Changing a minibinder against a TfoX/Sxy family protein

The starting design was a 90-residue minibinder of three helices, two of which lay against a patch of strands and loops on a TfoX/Sxy family protein from Hyphomicrobiales.

Target sequence, possibly one domain of the protein: MIEDPRFTAIADLFVDDSRVSHGTMMASYGLKVGGKIFAMLVGGRLVVKLPKPRVDALVAAGLAERFDPGHGRPMKEWASLIGDEPDWAGLAREAIAFVGASPVGRGLG

Starting binder: SEEEEEEEEELMKEYEKLEKIVSEKMEEIIEEKLKKGKKKSEEELIEEIMDELEDIFSDRFMELWFMNKDLFLSLWKKIRKEAKEYLKKQ

The two are predicted to dock like this:
């Protein structure tokens, strides 16, 4: 069960979209389309996959920072949203559109 | 449980598959860079190689990270080490 009501609201946006599935691992929650993650809740923040120019714009506006999964290299196409100002629902819709347009690959290969 | 064992086996199969294809791509990248002449320090080349691998395998790395953060970090360190070793052999 997702315990963050803000992320629950995001997951609910896609409840009727048969392409979208939920994932949970070690207190991390994610939404997938075609087997690929497009949105996650990490450390209380929404993390979304977006085209690099869009991530750059969000960072320049102070609305996000690039997500770093712990290897010391901020990811170019992953934005971790800052504060209450970013539009979570709008950005999640941008993310599913971006990721859902990519070729679907199960098992990395 | 039986379900947990099956999930762990599948995770390790995906890890091993990813490790293989990343290592193969890493070697290809190194070989192409060396054909064009080695104009940069070893450390600069390693960072370029790792950056290119991240670009190519971004989705797969994030999926592995989501499934097991420590396993992703271990893979990253291993591939970086392999890149250094492969570069020295050339």

The binder's second helix ran acidic side chains, E47, D51, E54, D55 and D59, past the target's basic R73, K76, K49 and K36. Further along, binder M62 and W65 covered a hydrophobic patch around target M40, F67 and P69, while binder F66 reached toward target M25 and I37. The third helix laid F72, L73 and W76 along the target loop from P69 to R73.

All structures and binding changes here came from a prediction model, and none was measured. Each mutant was made from the best design up to that point, which we call the baseline.

Mutant 1. Relative to the baseline, M67->R left the predicted association with the target about the same. The methionine, on the second helix, had only grazed target M25, and the arginine grazed M25 and M26. A position so peripheral could apparently take a charge. The baseline stood.

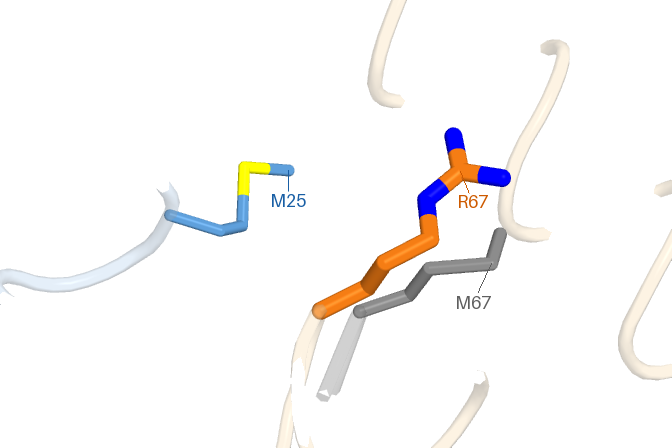
M67->R beside target M25, with the old side chain in gray, the new one in orange and the target in blue. These views use one predicted model apiece and draw its polar contacts as dashes; the text goes by what most predictions agree on, which may be fewer bonds.

Mutant 2. Following M62->V and W65->F, the modelled complex was more stable. Valine kept target M40, M75 and W78 but let go of F67 and P69. Phenylalanine still covered target M40, V42, F67 and P69, without tryptophan's hydrogen bond to the P69 backbone. Salt bridges from binder E54 and D59 to target R73 and K36 also disappeared. Smaller hydrophobic groups may have seated the helix better, though neither mutation could be credited alone. Both entered the baseline.

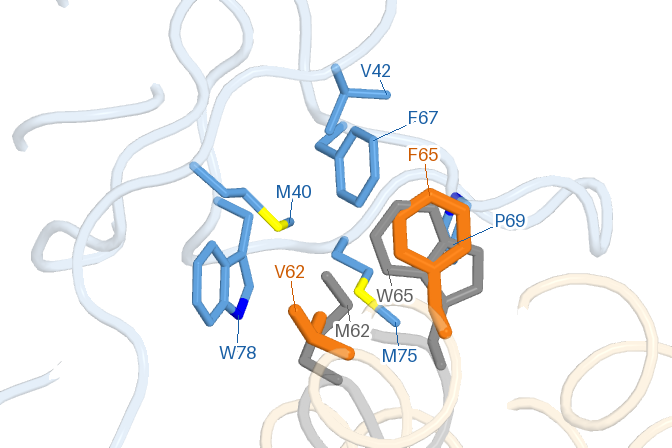
M62->V and W65->F with target M40, V42, F67, P69, M75 and W78.

Mutant 3. Our model estimated that F65->G diminished binding. Where the ring had covered the hydrophobic patch, glycine scarcely reached target P69. The binder shifted, and its F66 moved off target G23, M25 and S28 onto M40. The lost packing was the likely cost, perhaps compounded by glycine's poor fit in a helix. We kept F65.

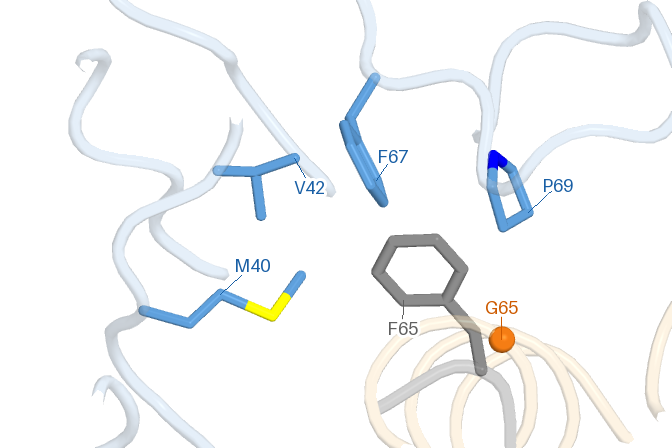
F65->G with target M40, V42, F67 and P69.

Mutant 4. With L73->Y and W76->K on the third helix, the binder was predicted to engage the target far less readily. Leucine had rested on target G70 and H71, and tryptophan on H71 and R73. Tyrosine kept H71, and the new side chains hydrogen-bonded to the target backbone at P69 and G70. However, the lysine put a positive charge near target R73, and binder F65 lost target M40. Hydrogen bonds seemed a poor trade for that packing, and the pair was dropped.

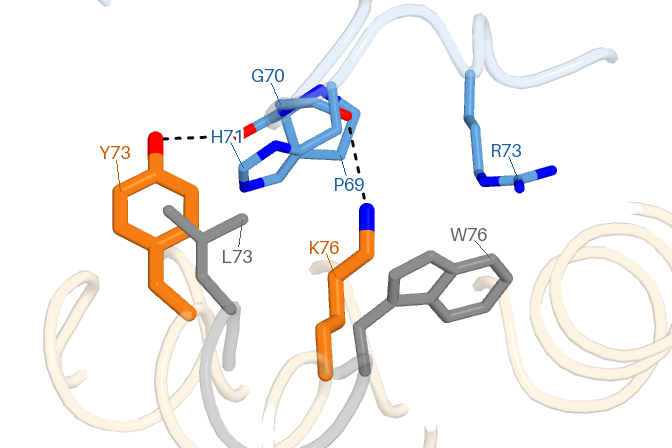
L73->Y and W76->K with target P69, G70, H71 and R73.

Mutant 5. The calculation for I56->R suggested essentially unchanged binding. Although this position sat on the second helix, neither side chain made a lasting contact with the target. Binder E47 picked up a backbone hydrogen bond to target R73, to no evident benefit. Isoleucine stayed.

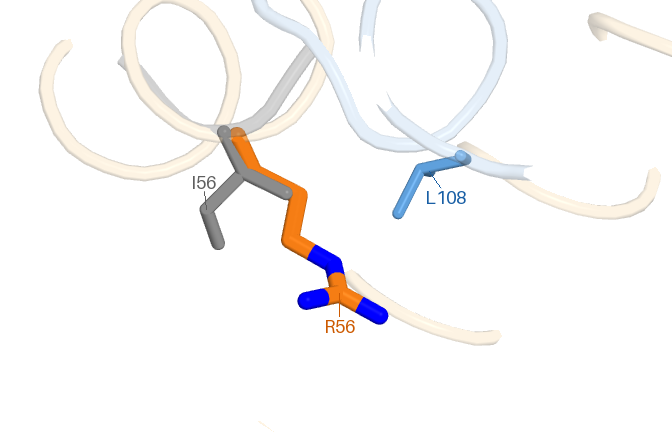
I56->R with target L108.

Mutant 6. For F65->K, predicted binding deteriorated sharply against the baseline. The model could no longer place the binder reliably, so there were no new contacts to read. Presumably the patch at target M40, V42, F67 and P69 needed hydrophobic cover and offered nothing to offset a buried charge. We discarded the mutation.

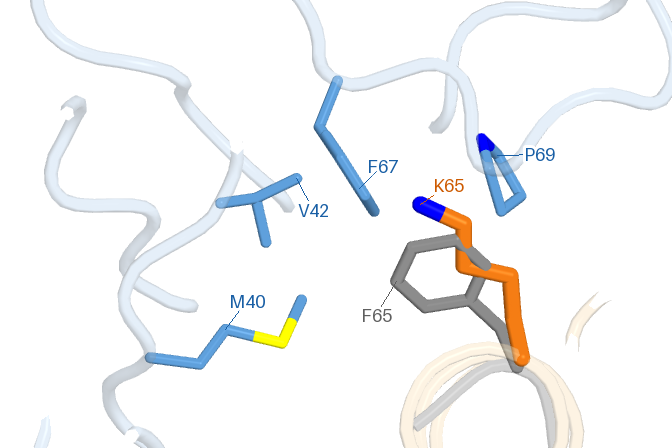
F65->K with target M40, V42, F67 and P69.

Mutant 7. Compared with the baseline, E47->R and F66->R weakened the predicted association. Binder position 47 gave up its salt bridge to target R73, a natural consequence of reversing the charge. At binder position 66, a ring spread across target M25, I37 and nearby residues became an arginine that lay on Y29 and M40 and hydrogen-bonded to the backbone of Y29 and L41. Binder F65 lost target M40, while binder E54 regained its bridge to R73. Either mutation could have been responsible, and neither was kept.

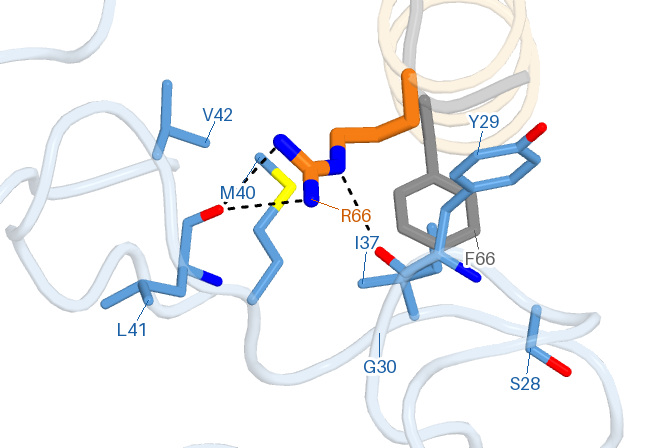
F66->R with target S28, Y29, G30, I37, M40, L41 and V42.

Mutant 8. After S58->A, the computed complex was more stable. Both side chains only brushed target M75, so the contacts did not explain the gain. Alanine favors helices more than serine does, and it may also have suited a hydrophobic neighbor better than a hydroxyl did. It joined the baseline.

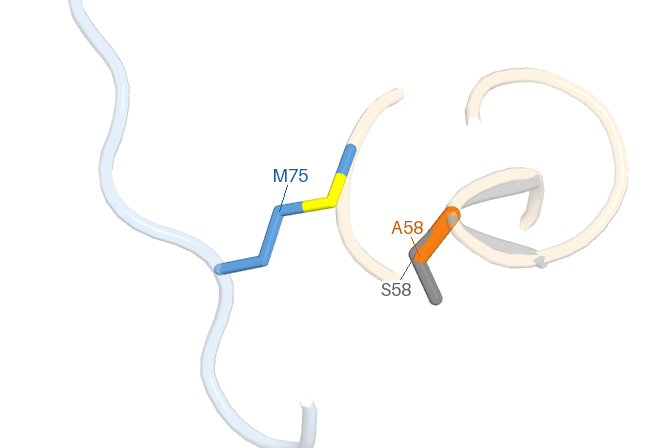
S58->A beside target M75.

Mutant 9. By our model's estimate, F66->V made little difference to binding. The phenylalanine had touched target M25, S28, Y29, G30 and I37, whereas valine held only I37. Binder A58 settled onto target M75, and binder F65 lost M40. The ring's broad footprint was apparently worth less than it looked. The baseline stayed as it was.

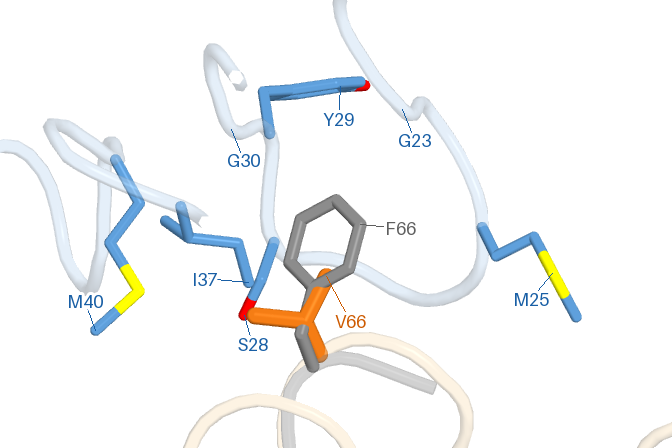
F66->V with target G23, M25, S28, Y29, G30, I37 and M40.

Mutant 10. Carrying D51->E and F72->I, the binder was expected to bind much less readily. The longer acid kept its bridge to target R73 and added K76, and isoleucine still met target P69 and H71 as the ring had. The visible loss was next door, where binder L73 came off target G70 and H71. The branched side chain may have seated the third helix poorly, but its effect was not isolated. Both mutations were dropped.

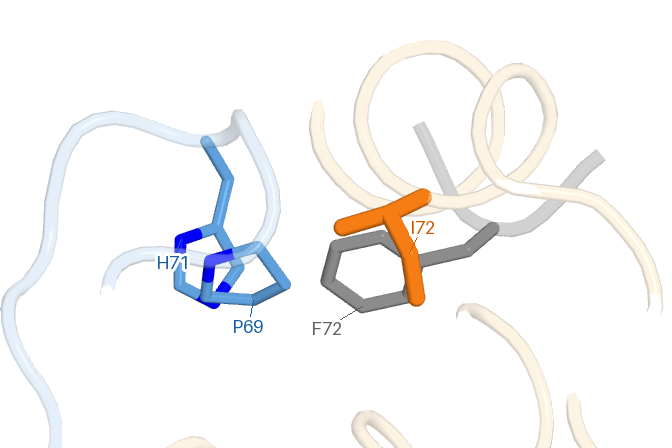
F72->I with target P69 and H71.

Mutant 11. Modelling D55->Y with F72->T suggested far poorer binding. Tyrosine leaned on target K76 but could not replace the aspartate's salt bridge. The small, polar threonine lost the ring's hold on target P69 and H71. Both mutants lacking binder F72 thus fared badly, pointing to a role for the ring, though each carried another mutation. The baseline stood.

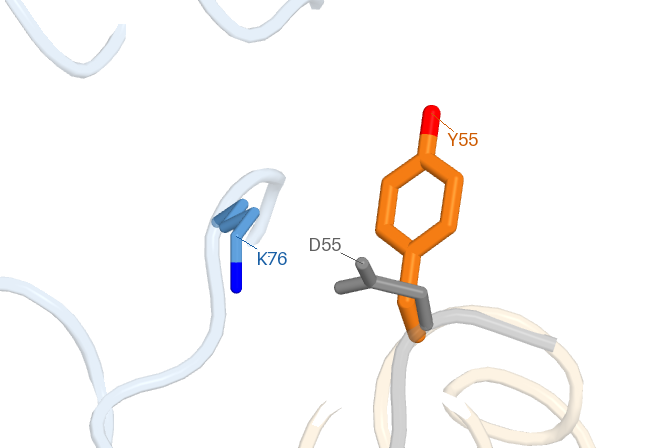
D55->Y beside target K76.

Mutant 12. With D59->M, V62->W and F65->W, predicted binding fell far below the baseline. No reliable arrangement of the complex emerged. Methionine could not reproduce the aspartate's salt bridge to target K49 or its hydrogen bond to W78. Tryptophan had fitted at binder position 65 in the starting design, but a second one, replacing the compact valine a turn away, may have crowded the hydrophobic patch. None was retained.

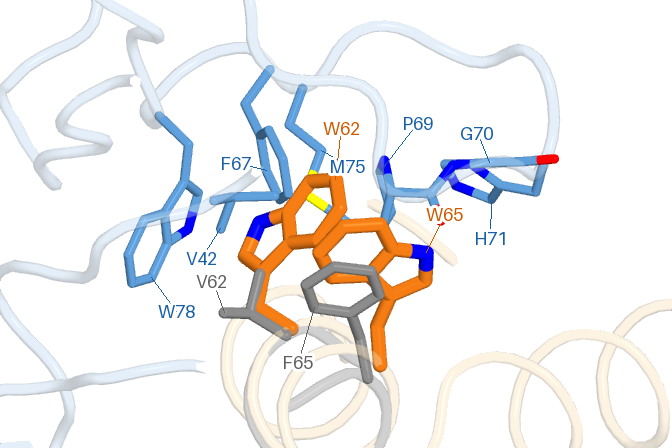
V62->W and F65->W laid onto the earlier design's pose, with target V42, F67, P69, G70, H71, M75 and W78.

Mutant 13. Relative to the baseline, E54->N, F66->A and M67->R strengthened the predicted association. Asparagine kept the glutamate's hydrogen bond to target H71 and its contact with M75, and now rested against R73. Alanine gave up the ring's packing, only skimming target M25, I37 and M40, while position 67 remained peripheral. Binder V62 gained target F67, perhaps because the helix had more room to settle. M67->R had been neutral in an earlier background, but the credit here could not be divided. All three entered the baseline.

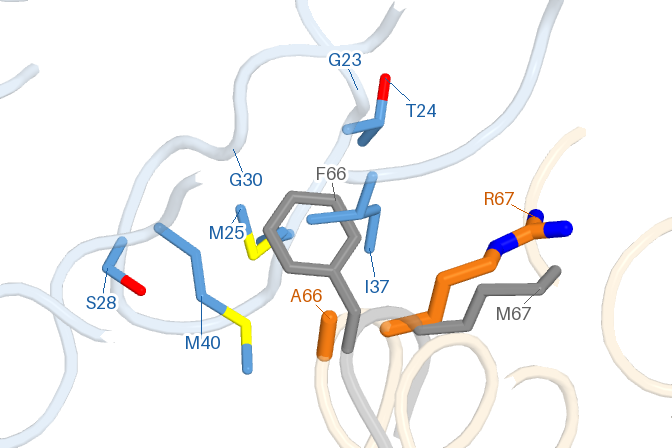
F66->A and M67->R with target G23, T24, M25, S28, G30, I37 and M40.

Mutant 14. Following N54->G, K69->R and L73->Q, the modelled complex was much less stable. Glycine lost the asparagine's contacts with target H71, R73 and M75. Glutamine only brushed target P69 and G70, where leucine had lain firmly on G70 and H71. Binder position 69 was marginal with either side chain. The likeliest cause was a looser grip on the target loop from both helices, and we kept the baseline.

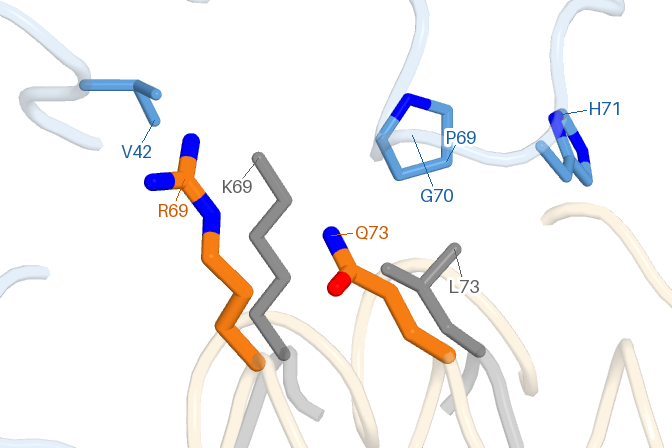
L73->Q and K69->R with target V42, P69, G70 and H71.

Mutant 15. Our model estimated that I56->L left binding about where it was. Leucine, like isoleucine and arginine before it, found no stable partner on the target. The mutation was not carried forward.

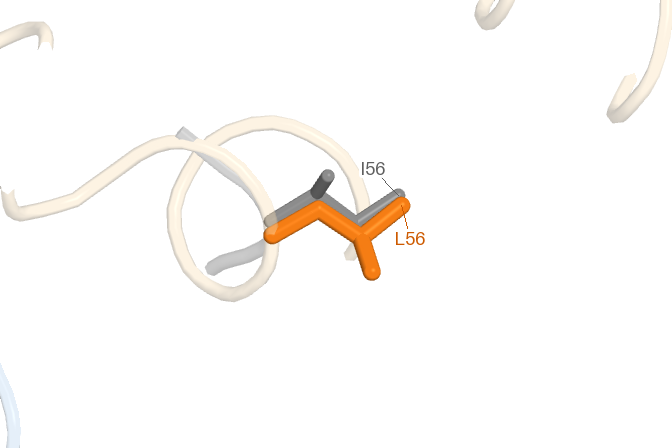
I56->L, with no target residue close enough to be drawn.

Mutant 16. Given I21->E, E31->K and E47->D, the binder was predicted to bind much as before. Binder positions 21 and 31, on the first helix, stayed out of steady contact with the target. The shorter acid at 47 preserved both the salt bridge and the backbone hydrogen bond to target R73, suggesting that either length would serve. The baseline stood.

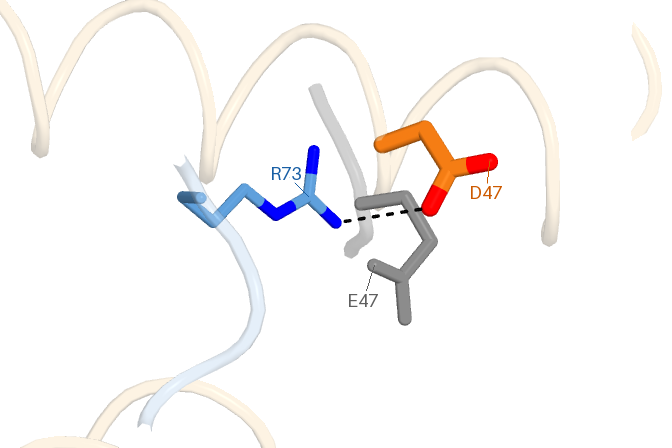
E47->D beside target R73.

The best design was therefore mutant 13, carrying E54->N, S58->A, M62->V, W65->F, F66->A and M67->R. Its predicted binding was far better than the starting design's, and the model was confident in its interface.

Final binder: SEEEEEEEEELMKEYEKLEKIVSEKMEEIIEEKLKKGKKKSEEELIEEIMDELNDIFADRFVELFARNKDLFLSLWKKIRKEAKEYLKKQ

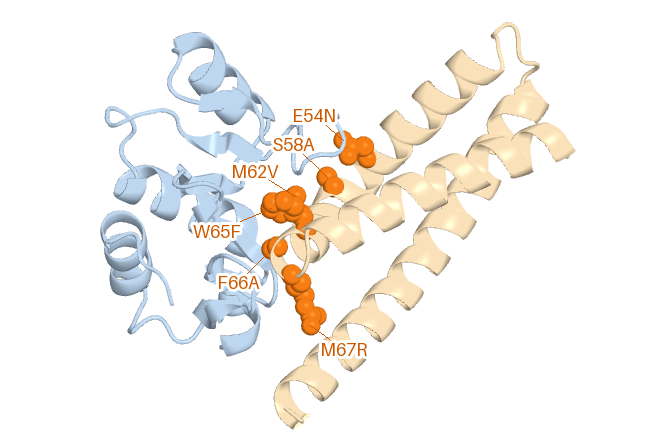
The whole final complex, with the target in pale blue, the binder in pale orange and the side chains that differ from the start as orange spheres.

So what did this target want? The predictions favored a hydrophobic center, with a compact valine at binder position 62 and phenylalanine at 65 covering target M40, V42, F67, P69, M75 and W78. Alanine suited binder position 58, and position 66 needed no large ring. Along the target loop from P69 to M75, the predictions favored keeping the binder's hydrophobic F72, L73 and W76, with N54 hydrogen-bonding to target H71. They also favored acids at binder positions 47 and 51 for target R73, at 55 for K76 and at 59 for K49, although the evidence for these loop contacts and acids came from combined mutations.

The clearest thing to avoid was glycine or lysine at binder position 65. Combinations that crowded the center, stripped packing from the loop or added positive charge near target R73 were also disfavored, even when they brought new hydrogen bonds.